How does an antibody grip a surface crowded with carboxylates? This site on the clorobiocin biosynthesis protein CloN5, from Actinomycetes, sets aspartates and glutamates among small nonpolar patches on helices and loops. A binder has to compensate for the water it strips from those acids while fitting the surface between them.

Target: MIDEYRSELVKFVGEEFLSESERADLDAETPLLEAGILDSLRVAVLLNFIREELGVNVPLARLDMRNFADIATLAAMLADLAPVRSGGAA

Starting Fv: VH: QVQLVQSGAEVKKPGASVKVSCKASGYTSTLAVNHWVRQAPGQGLEWMGRIALRFGVAKYAPRLQDRVTMTRDTSTSTVYMELSSLRSEDTAVYYCASSGAGQEYWGQGTTVTVSS VL: DVVMTQSPLSLPVTLGQPASISCKSSQSVLYSDGDYYFNWFQQRPGQSPRRLIYQISKRSPGVPDRFSGSGSGTDFTLKISRVEAEDVGVYYCLQRVDYLYLFGQGTRLEIK

Backbone model:
Amino acid sequence: MIDEYRSELVKFVGEEFLSESERADLDAETPLLEAGILDSLRVAVLLNFIREELGVNVPLARLDMRNFADIATLAAMLADLAPVRSGGAA
Amino acid sequence: QVQLVQSGAEVKKPGASVKVSCKASGYTSTLAVNHWVRQAPGQGLEWMGRIALRFGVAKYAPRLQDRVTMTRDTSTSTVYMELSSLRSEDTAVYYCASSGAGQEYWGQGTTVTVSS
Amino acid sequence: DVVMTQSPLSLPVTLGQPASISCKSSQSVLYSDGDYYFNWFQQRPGQSPRRLIYQISKRSPGVPDRFSGSGSGTDFTLKISRVEAEDVGVYYCLQRVDYLYLFGQGTRLEIK
Repeated sequence: MIDEYRSELVKFVGEEFLSESERADLDAETPLLEAGILDSLRVAVLLNFIREELGVNVPLARLDMRNFADIATLAAMLADLAPVRSGGAA
Repeated sequence: QVQLVQSGAEVKKPGASVKVSCKASGYTSTLAVNHWVRQAPGQGLEWMGRIALRFGVAKYAPRLQDRVTMTRDTSTSTVYMELSSLRSEDTAVYYCASSGAGQEYWGQGTTVTVSS
Repeated sequence: DVVMTQSPLSLPVTLGQPASISCKSSQSVLYSDGDYYFNWFQQRPGQSPRRLIYQISKRSPGVPDRFSGSGSGTDFTLKISRVEAEDVGVYYCLQRVDYLYLFGQGTRLEIK
């Protein structure tokens, strides 16, 4: 789950917020805020993607910019928030 | 392959400033982050700060933030660390490191000696 | 303040024997613990540090598989299954808390 979120987020962030020449250099540890890849508007775009395509609702209590510092941190938050599927498979 | 080459050794007096450079050769990405880490003689590693190269936004260790400044020059692929108000405790080897795209590279280190 | 504490600080090991290094954080980083911002570094005598392990357990390119990392919460371990002469050096753990990068104090591995 966390690896799947990480992969999907790298793809989305690269496609939506970076030029084609920059996409290959994006990884899960790229500092999204310091590099200017995310700002308040782009966090809203990202949250919509997370809800609509990844099926995770991020509660207001979790809208801390530290959770959006990089894709690895964001993916970990989504894995923590994701609904547990019946059967409890890992 | 990226190679990080740092400026040469420096000898400084207390109260002075030092500016160490770190030049990347080979492909460098604007998404990369450069870190500075120092090591006093016989001591462990101390993280000093990082600079994200795309817009030059830096974050510093709180113990040093009043005295350290990190900058970059994208035209020369060089990052700089400046430490002011030097004390004998600042005697150390200063390393730059670059991280990004799953890779991590380290410079050779720059010895800074602070003595009267 | 978050402190990273390594044990032992000095680790004499016989060639070919296993070695184990512990690193404890004084505070769990549950807020961002899922990002696995926990690394191990090696510094051979006279050399710059190099990353061995990232994200707790992933080996960096070119790192032999005799090195392994594990842990969760506040407790992390680096293991060397069979120590070789080239493994002499100082080993550091590193954790990111918020935007701060915190090194352990180091463990000196020596051949006895």

H: and L: mark the heavy and light chains, and unprefixed residues belong to the target. Numbering is sequential along each chain. Every structure and outcome here is a computed prediction, untested by experiment. Each step modifies the current lead, initially the starting Fv, and is compared with it.

Problem: What happens with H:T30R, H:A52E and H:F55R?

Solution: The set is predicted to be deleterious. H:Arg30 trades threonine's hydrogen bond to Glu22 for bonds to Asp25 and the Ser21 backbone. H:Glu52 lies against Ala35 instead of Glu34, and H:Arg55 only grazes Gly36, where phenylalanine covered Ala35 and Gly36. The binder shifts and loses the H:Arg50–Glu34 salt bridge, perhaps because the new carboxylate repels Glu34.

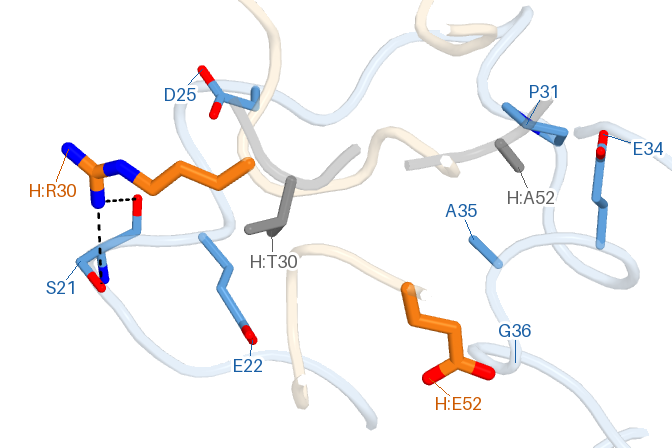
H:T30R and H:A52E near Glu22, Asp25 and Glu34, with old side chains gray, new ones orange and target residues blue. In every panel, a dashed line is a polar contact in that particular model; some don't hold up in repeat predictions, and the text doesn't count them.

Problem: How do H:L31M, L:S32L and L:D35I fare?

Solution: They are predicted to be strongly deleterious, with no reliable placement of the binder. In the lead, H:Leu31 nestles against Leu18, Asp25, Leu26 and Thr30, while both light-chain residues merely brush Thr73. Flexible methionine may fit less well, or the new hydrophobic groups may disturb CDR-L1.

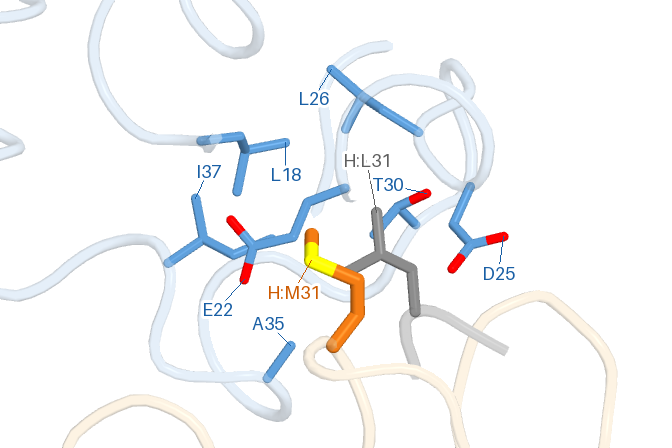
H:L31M beside Leu18, Asp25, Leu26 and Thr30.

Problem: What about H:R54K, L:Y36W and L:R96I?

Solution: A large deleterious effect is predicted, and the binding mode becomes uncertain. H:Arg54 normally bridges Glu22 and the Ala35 backbone, L:Tyr36 touches Ile2, and L:Arg96 binds Asp70 and Thr73. Lysine has less hydrogen-bonding reach than arginine, and isoleucine cannot form a salt bridge.

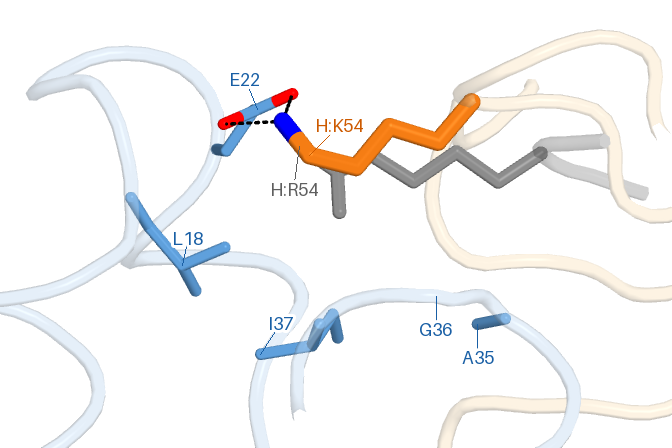
H:R54K near Glu22 and Ala35.

Problem: What follows from H:A52L, H:F55N and H:A101G?

Solution: This step is predicted to be beneficial and becomes the current lead. H:Leu52 extends alanine's contact with Glu34 to Pro31 and Ala35. H:Asn55 keeps contact with Ala35 and hydrogen-bonds to the Glu34 backbone, which phenylalanine's ring cannot do. H:Gly101 retains the backbone bond to Asp27 and adds a main-chain bond with Asp25, plausibly because losing the methyl group allows a closer approach. The binder shifts, bringing L:Tyr36 onto Arg6 and Ala28. No single substitution can claim the gain.

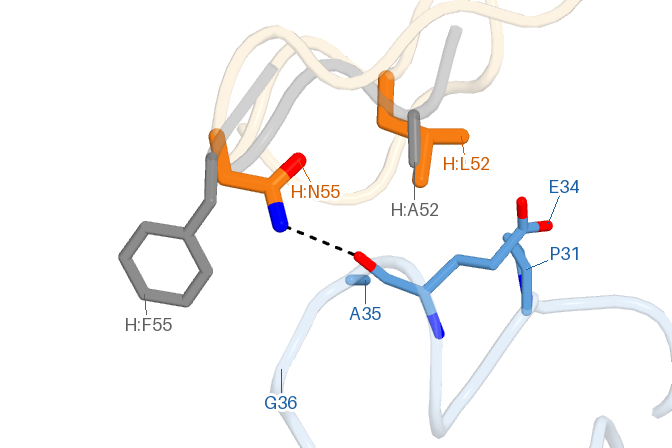
H:F55N and H:A52L beside Pro31, Glu34 and Ala35.

Problem: Where do H:V57N, H:G100N and L:Y37W take this lead?

Solution: The prediction is deleterious. H:Asn57 gains a bond to the Glu34 backbone, and H:Asn100, like glycine, hardly reaches Asp25 or Asp27. L:Trp37 still rests on Glu29 but loses tyrosine's contact with Ala72 and hydrogen bond to Asp70. The missing hydroxyl may cost more than the new bond returns.

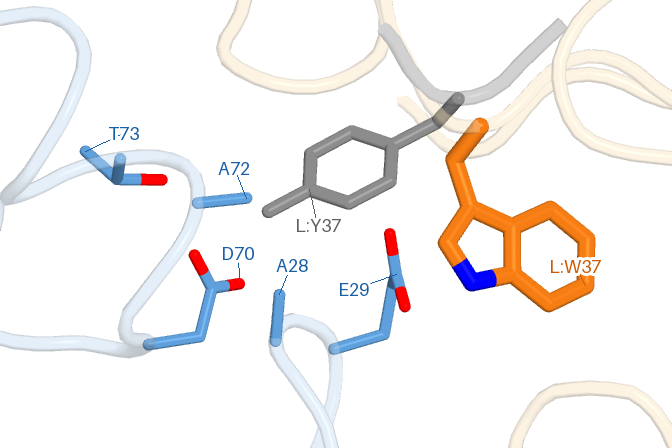
L:Y37W near Glu29, Asp70 and Ala72.

Problem: What is the effect of H:Y27N, H:G102I and L:Y37L?

Solution: Together they are predicted to be severely deleterious. H:Asn27 gives up only a glancing contact with Ser21, but H:Ile102 loses glycine's backbone bond to Asp27. L:Leu37, also lacking a hydroxyl, keeps Glu29 and lets go of Asp70 and Ala72. The binder moves, weakening heavy-chain packing at Leu18 and Pro31.

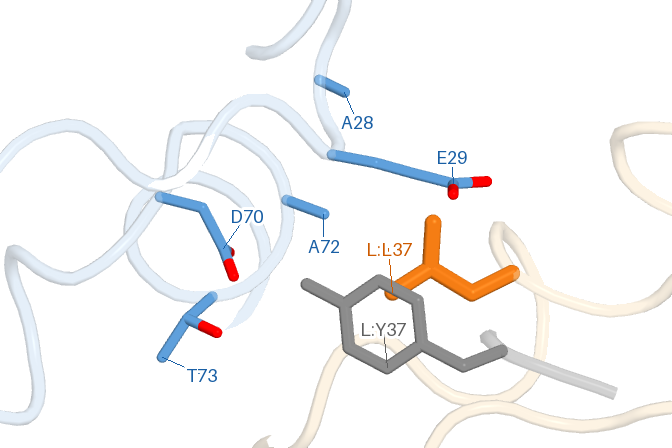
L:Y37L near Glu29, Asp70 and Ala72.

Problem: How does the lead respond to H:S29A, H:L52T and L:R96Y?

Solution: The predicted effect is strongly deleterious, leaving no dependable model of the complex. Alanine lacks the hydroxyl that H:Ser29 offers Asp25, threonine is probably too short to span Pro31 to Ala35, and tyrosine removes the charge paired with Asp70.

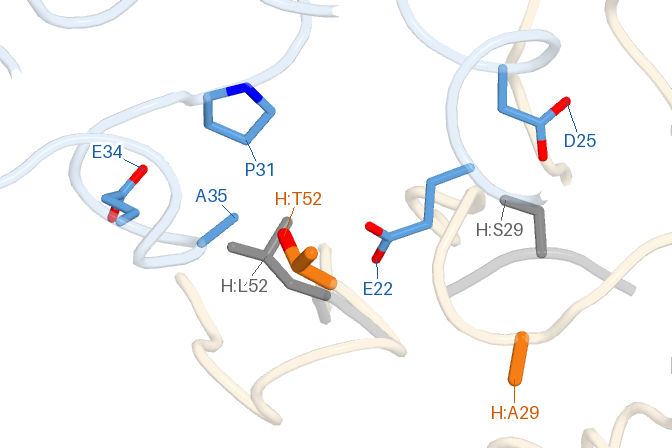
H:L52T and H:S29A, laid onto the earlier design's pose, near Asp25, Pro31 and Glu34.

Problem: And H:L52Q, H:G101H and L:Y31Q?

Solution: These too are predicted to be highly deleterious, and the binder's position is unresolved. Glutamine brings a polar amide to the Pro31 patch, and histidine may crowd the backbone bonds to Asp25 and Asp27. The ring and hydroxyl with which L:Tyr31 engages Asn67 also disappear.

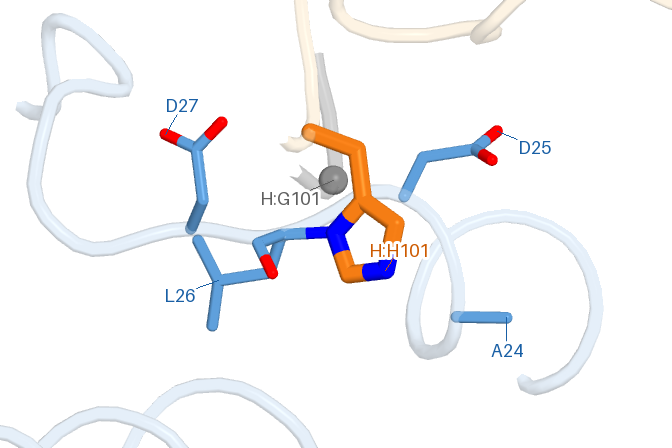
H:G101H beside Asp25 and Asp27.

Problem: What do H:S29V, H:K59R and H:G102I do?

Solution: They are predicted to be very deleterious. H:Arg59 preserves lysine's salt bridge to Glu34 and adds packing, but H:Val29 cannot hydrogen-bond to Asp25. H:Ile102 again loses Asp27, suggesting that a branched side chain disturbs this glycine's backbone geometry.

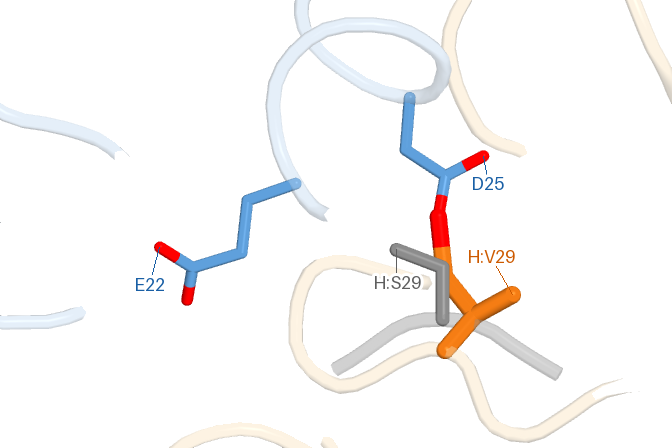
H:S29V near Glu22 and Asp25.

Problem: What comes of H:T30S, H:S99K and H:G100A?

Solution: The combination is predicted to be beneficial, and it is carried forward. H:Ser30 maintains the hydrogen bond to Glu22, and H:Ala100 stays at the margin of Asp25 and Asp27. H:Lys99 forms a salt bridge with Asp27, where serine had no stable contact. That long, positive side chain is an attractive explanation, although it is never tested alone.

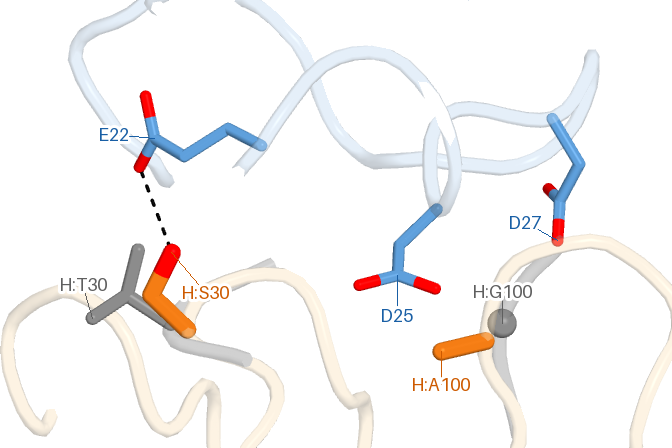
H:T30S and H:G100A near Glu22, Asp25 and Asp27.

Problem: How do H:S30T, H:V33T and H:L53P compare?

Solution: A deleterious effect is predicted. H:Thr30 still bonds to Glu22, but H:Thr33 only skims Pro31, where the less polar valine sat snugly. Neither leucine nor proline at H:53 holds the target, yet neighbouring H:Arg54 loses contact with Ile37, possibly because proline constrains the loop.

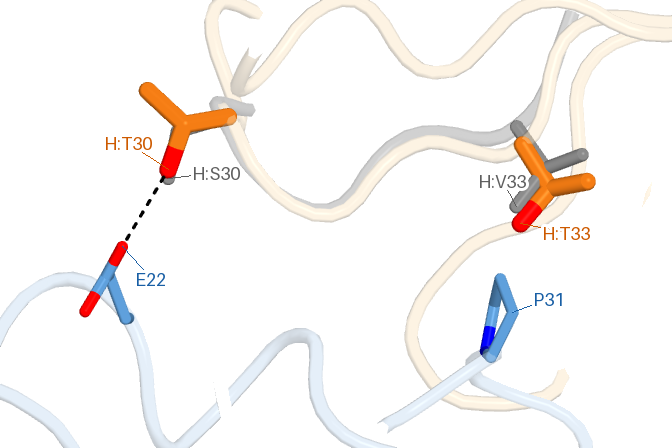
H:S30T and H:V33T near Glu22 and Pro31.

Problem: What results from H:S29Y, H:L31Y and L:Y37R?

Solution: This step is predicted to be sharply deleterious, and no convincing complex emerges. Bulky rings replace H:Ser29 at Asp25 and H:Leu31, now against Glu22, Asp25 and Leu26. Arginine might seem suited to Glu29 and Asp70, but it replaces a tyrosine that packs against Glu29 and Ala72 while hydrogen-bonding to Asp70 and Thr73.

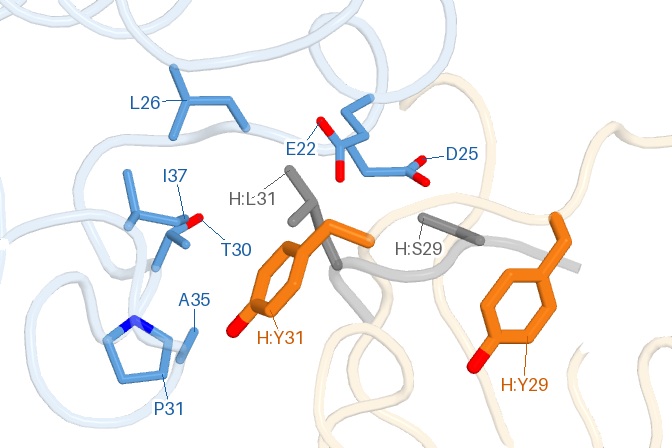
H:L31Y and H:S29Y near Glu22, Asp25 and Leu26.

Problem: What if H:L31Y comes with H:R50S and H:N55D?

Solution: Again the prediction is strongly deleterious, without a trustworthy pose. Besides enlarging H:31, the step removes the H:Arg50 salt bridge to Glu34. Aspartate also lacks the amide donor that H:Asn55 presents to the Glu34 and Ala35 backbone, and it puts negative charge beside an acid.

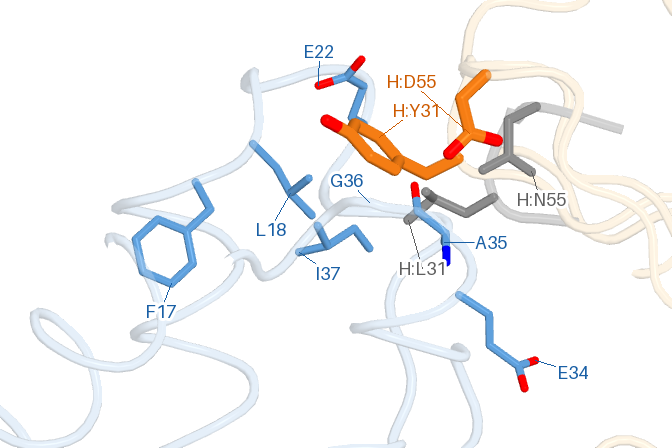
H:L31Y and H:N55D near Glu22, Glu34 and Ala35.

Problem: What is predicted for H:S30T, L:I56V and L:R96K?

Solution: The set comes out deleterious. The Glu22 hydrogen bond survives, and L:56 stays clear of the target. L:Lys96, however, scarcely reaches Asp70, arginine's salt-bridge partner, and L:Tyr37 loses its own bond to that acid. Arginine's length and shape seem to matter along with its charge.

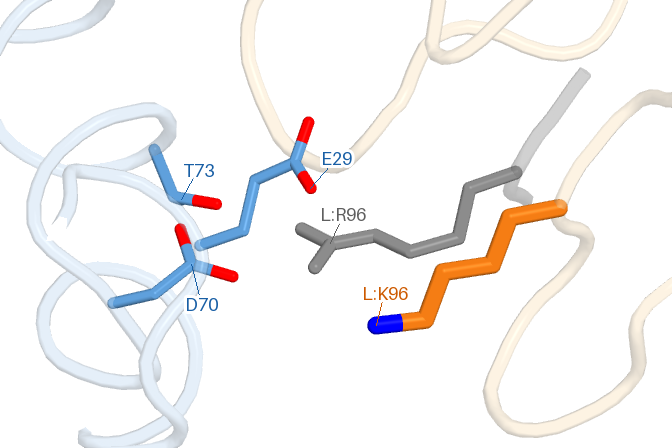
L:R96K near Asp70 and Thr73.

Problem: How does H:L31Y fare alongside H:R54K and L:Y31Q?

Solution: The trio is predicted to be heavily deleterious. H:Tyr31 exchanges Leu26 for Leu18, Ala35 and Ile37, so a broader footprint does not ensure a better design. H:Lys54 keeps the Glu22 salt bridge but loses Ala35 and Ile37, and L:Gln31 leaves Asn67 and Thr73. H:Asn55 also releases Ala35, while H:Ser30 switches from Glu22 to Asp25.

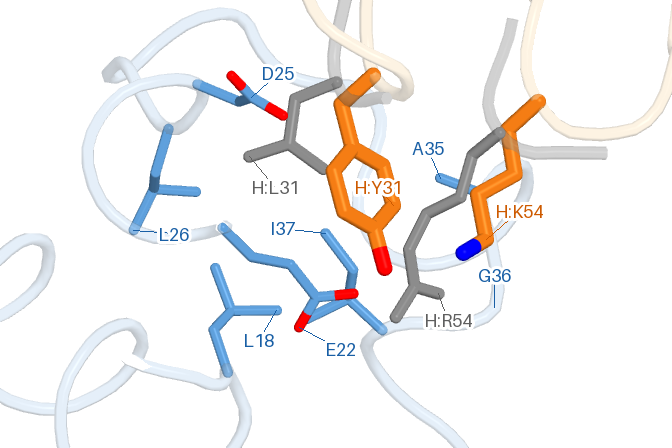
H:L31Y and H:R54K near Glu22, Ala35 and Ile37.

Problem: What happens with H:R54Q, H:A100I and L:Y99P?

Solution: A large deleterious change is predicted, with the binder's placement in doubt. Glutamine cannot form a salt bridge with Glu22, isoleucine may crowd the loop beside Asp25 and Asp27, and proline removes the ring resting on Ala69. Their separate costs are unknown.

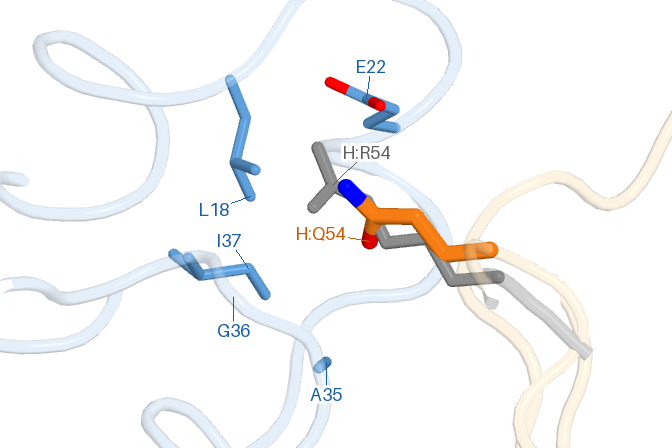
H:R54Q near Glu22, Ala35 and Ile37.

The best design overall carries H:T30S, H:A52L, H:F55N, H:S99K, H:G100A and H:A101G. It is predicted to be far better than the start, with a confidently modelled interface.

Final Fv: VH: QVQLVQSGAEVKKPGASVKVSCKASGYTSSLAVNHWVRQAPGQGLEWMGRILLRNGVAKYAPRLQDRVTMTRDTSTSTVYMELSSLRSEDTAVYYCASKAGGQEYWGQGTTVTVSS VL: DVVMTQSPLSLPVTLGQPASISCKSSQSVLYSDGDYYFNWFQQRPGQSPRRLIYQISKRSPGVPDRFSGSGSGTDFTLKISRVEAEDVGVYYCLQRVDYLYLFGQGTRLEIK

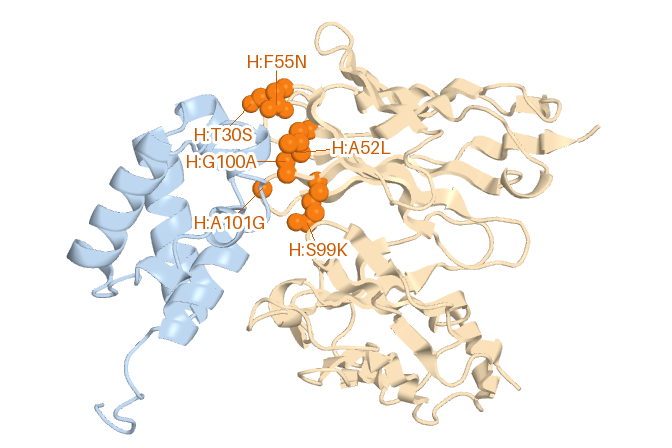
The final complex, with the target pale blue, the binder pale orange and side chains that differ from the start as orange spheres.

What, then, does this target want? The predictions favor positive side chains that reach its acids: H:Arg54 at Glu22, H:Lys99 at Asp27, H:Arg50 and H:Lys59 at Glu34, and L:Arg96 at Asp70. They favor small hydroxyl groups at H:29 and H:30, an amide at H:55 for exposed backbone, and glycines at H:101 and H:102 for close main-chain bonding. H:Leu31, H:Val33 and H:Leu52 supply aliphatic packing around Leu26, Pro31 and Ala35. Tyrosines line the light-chain face, with L:Tyr37 combining packing and hydrogen bonds.

Because substitutions come in groups, the cautions are inferences. The predictions argue against new acids near Glu34, bulk at H:29, H:31 or the CDR-H3 glycines, polar replacements over Pro31, and treating lysine as equivalent to arginine at H:54 or L:96.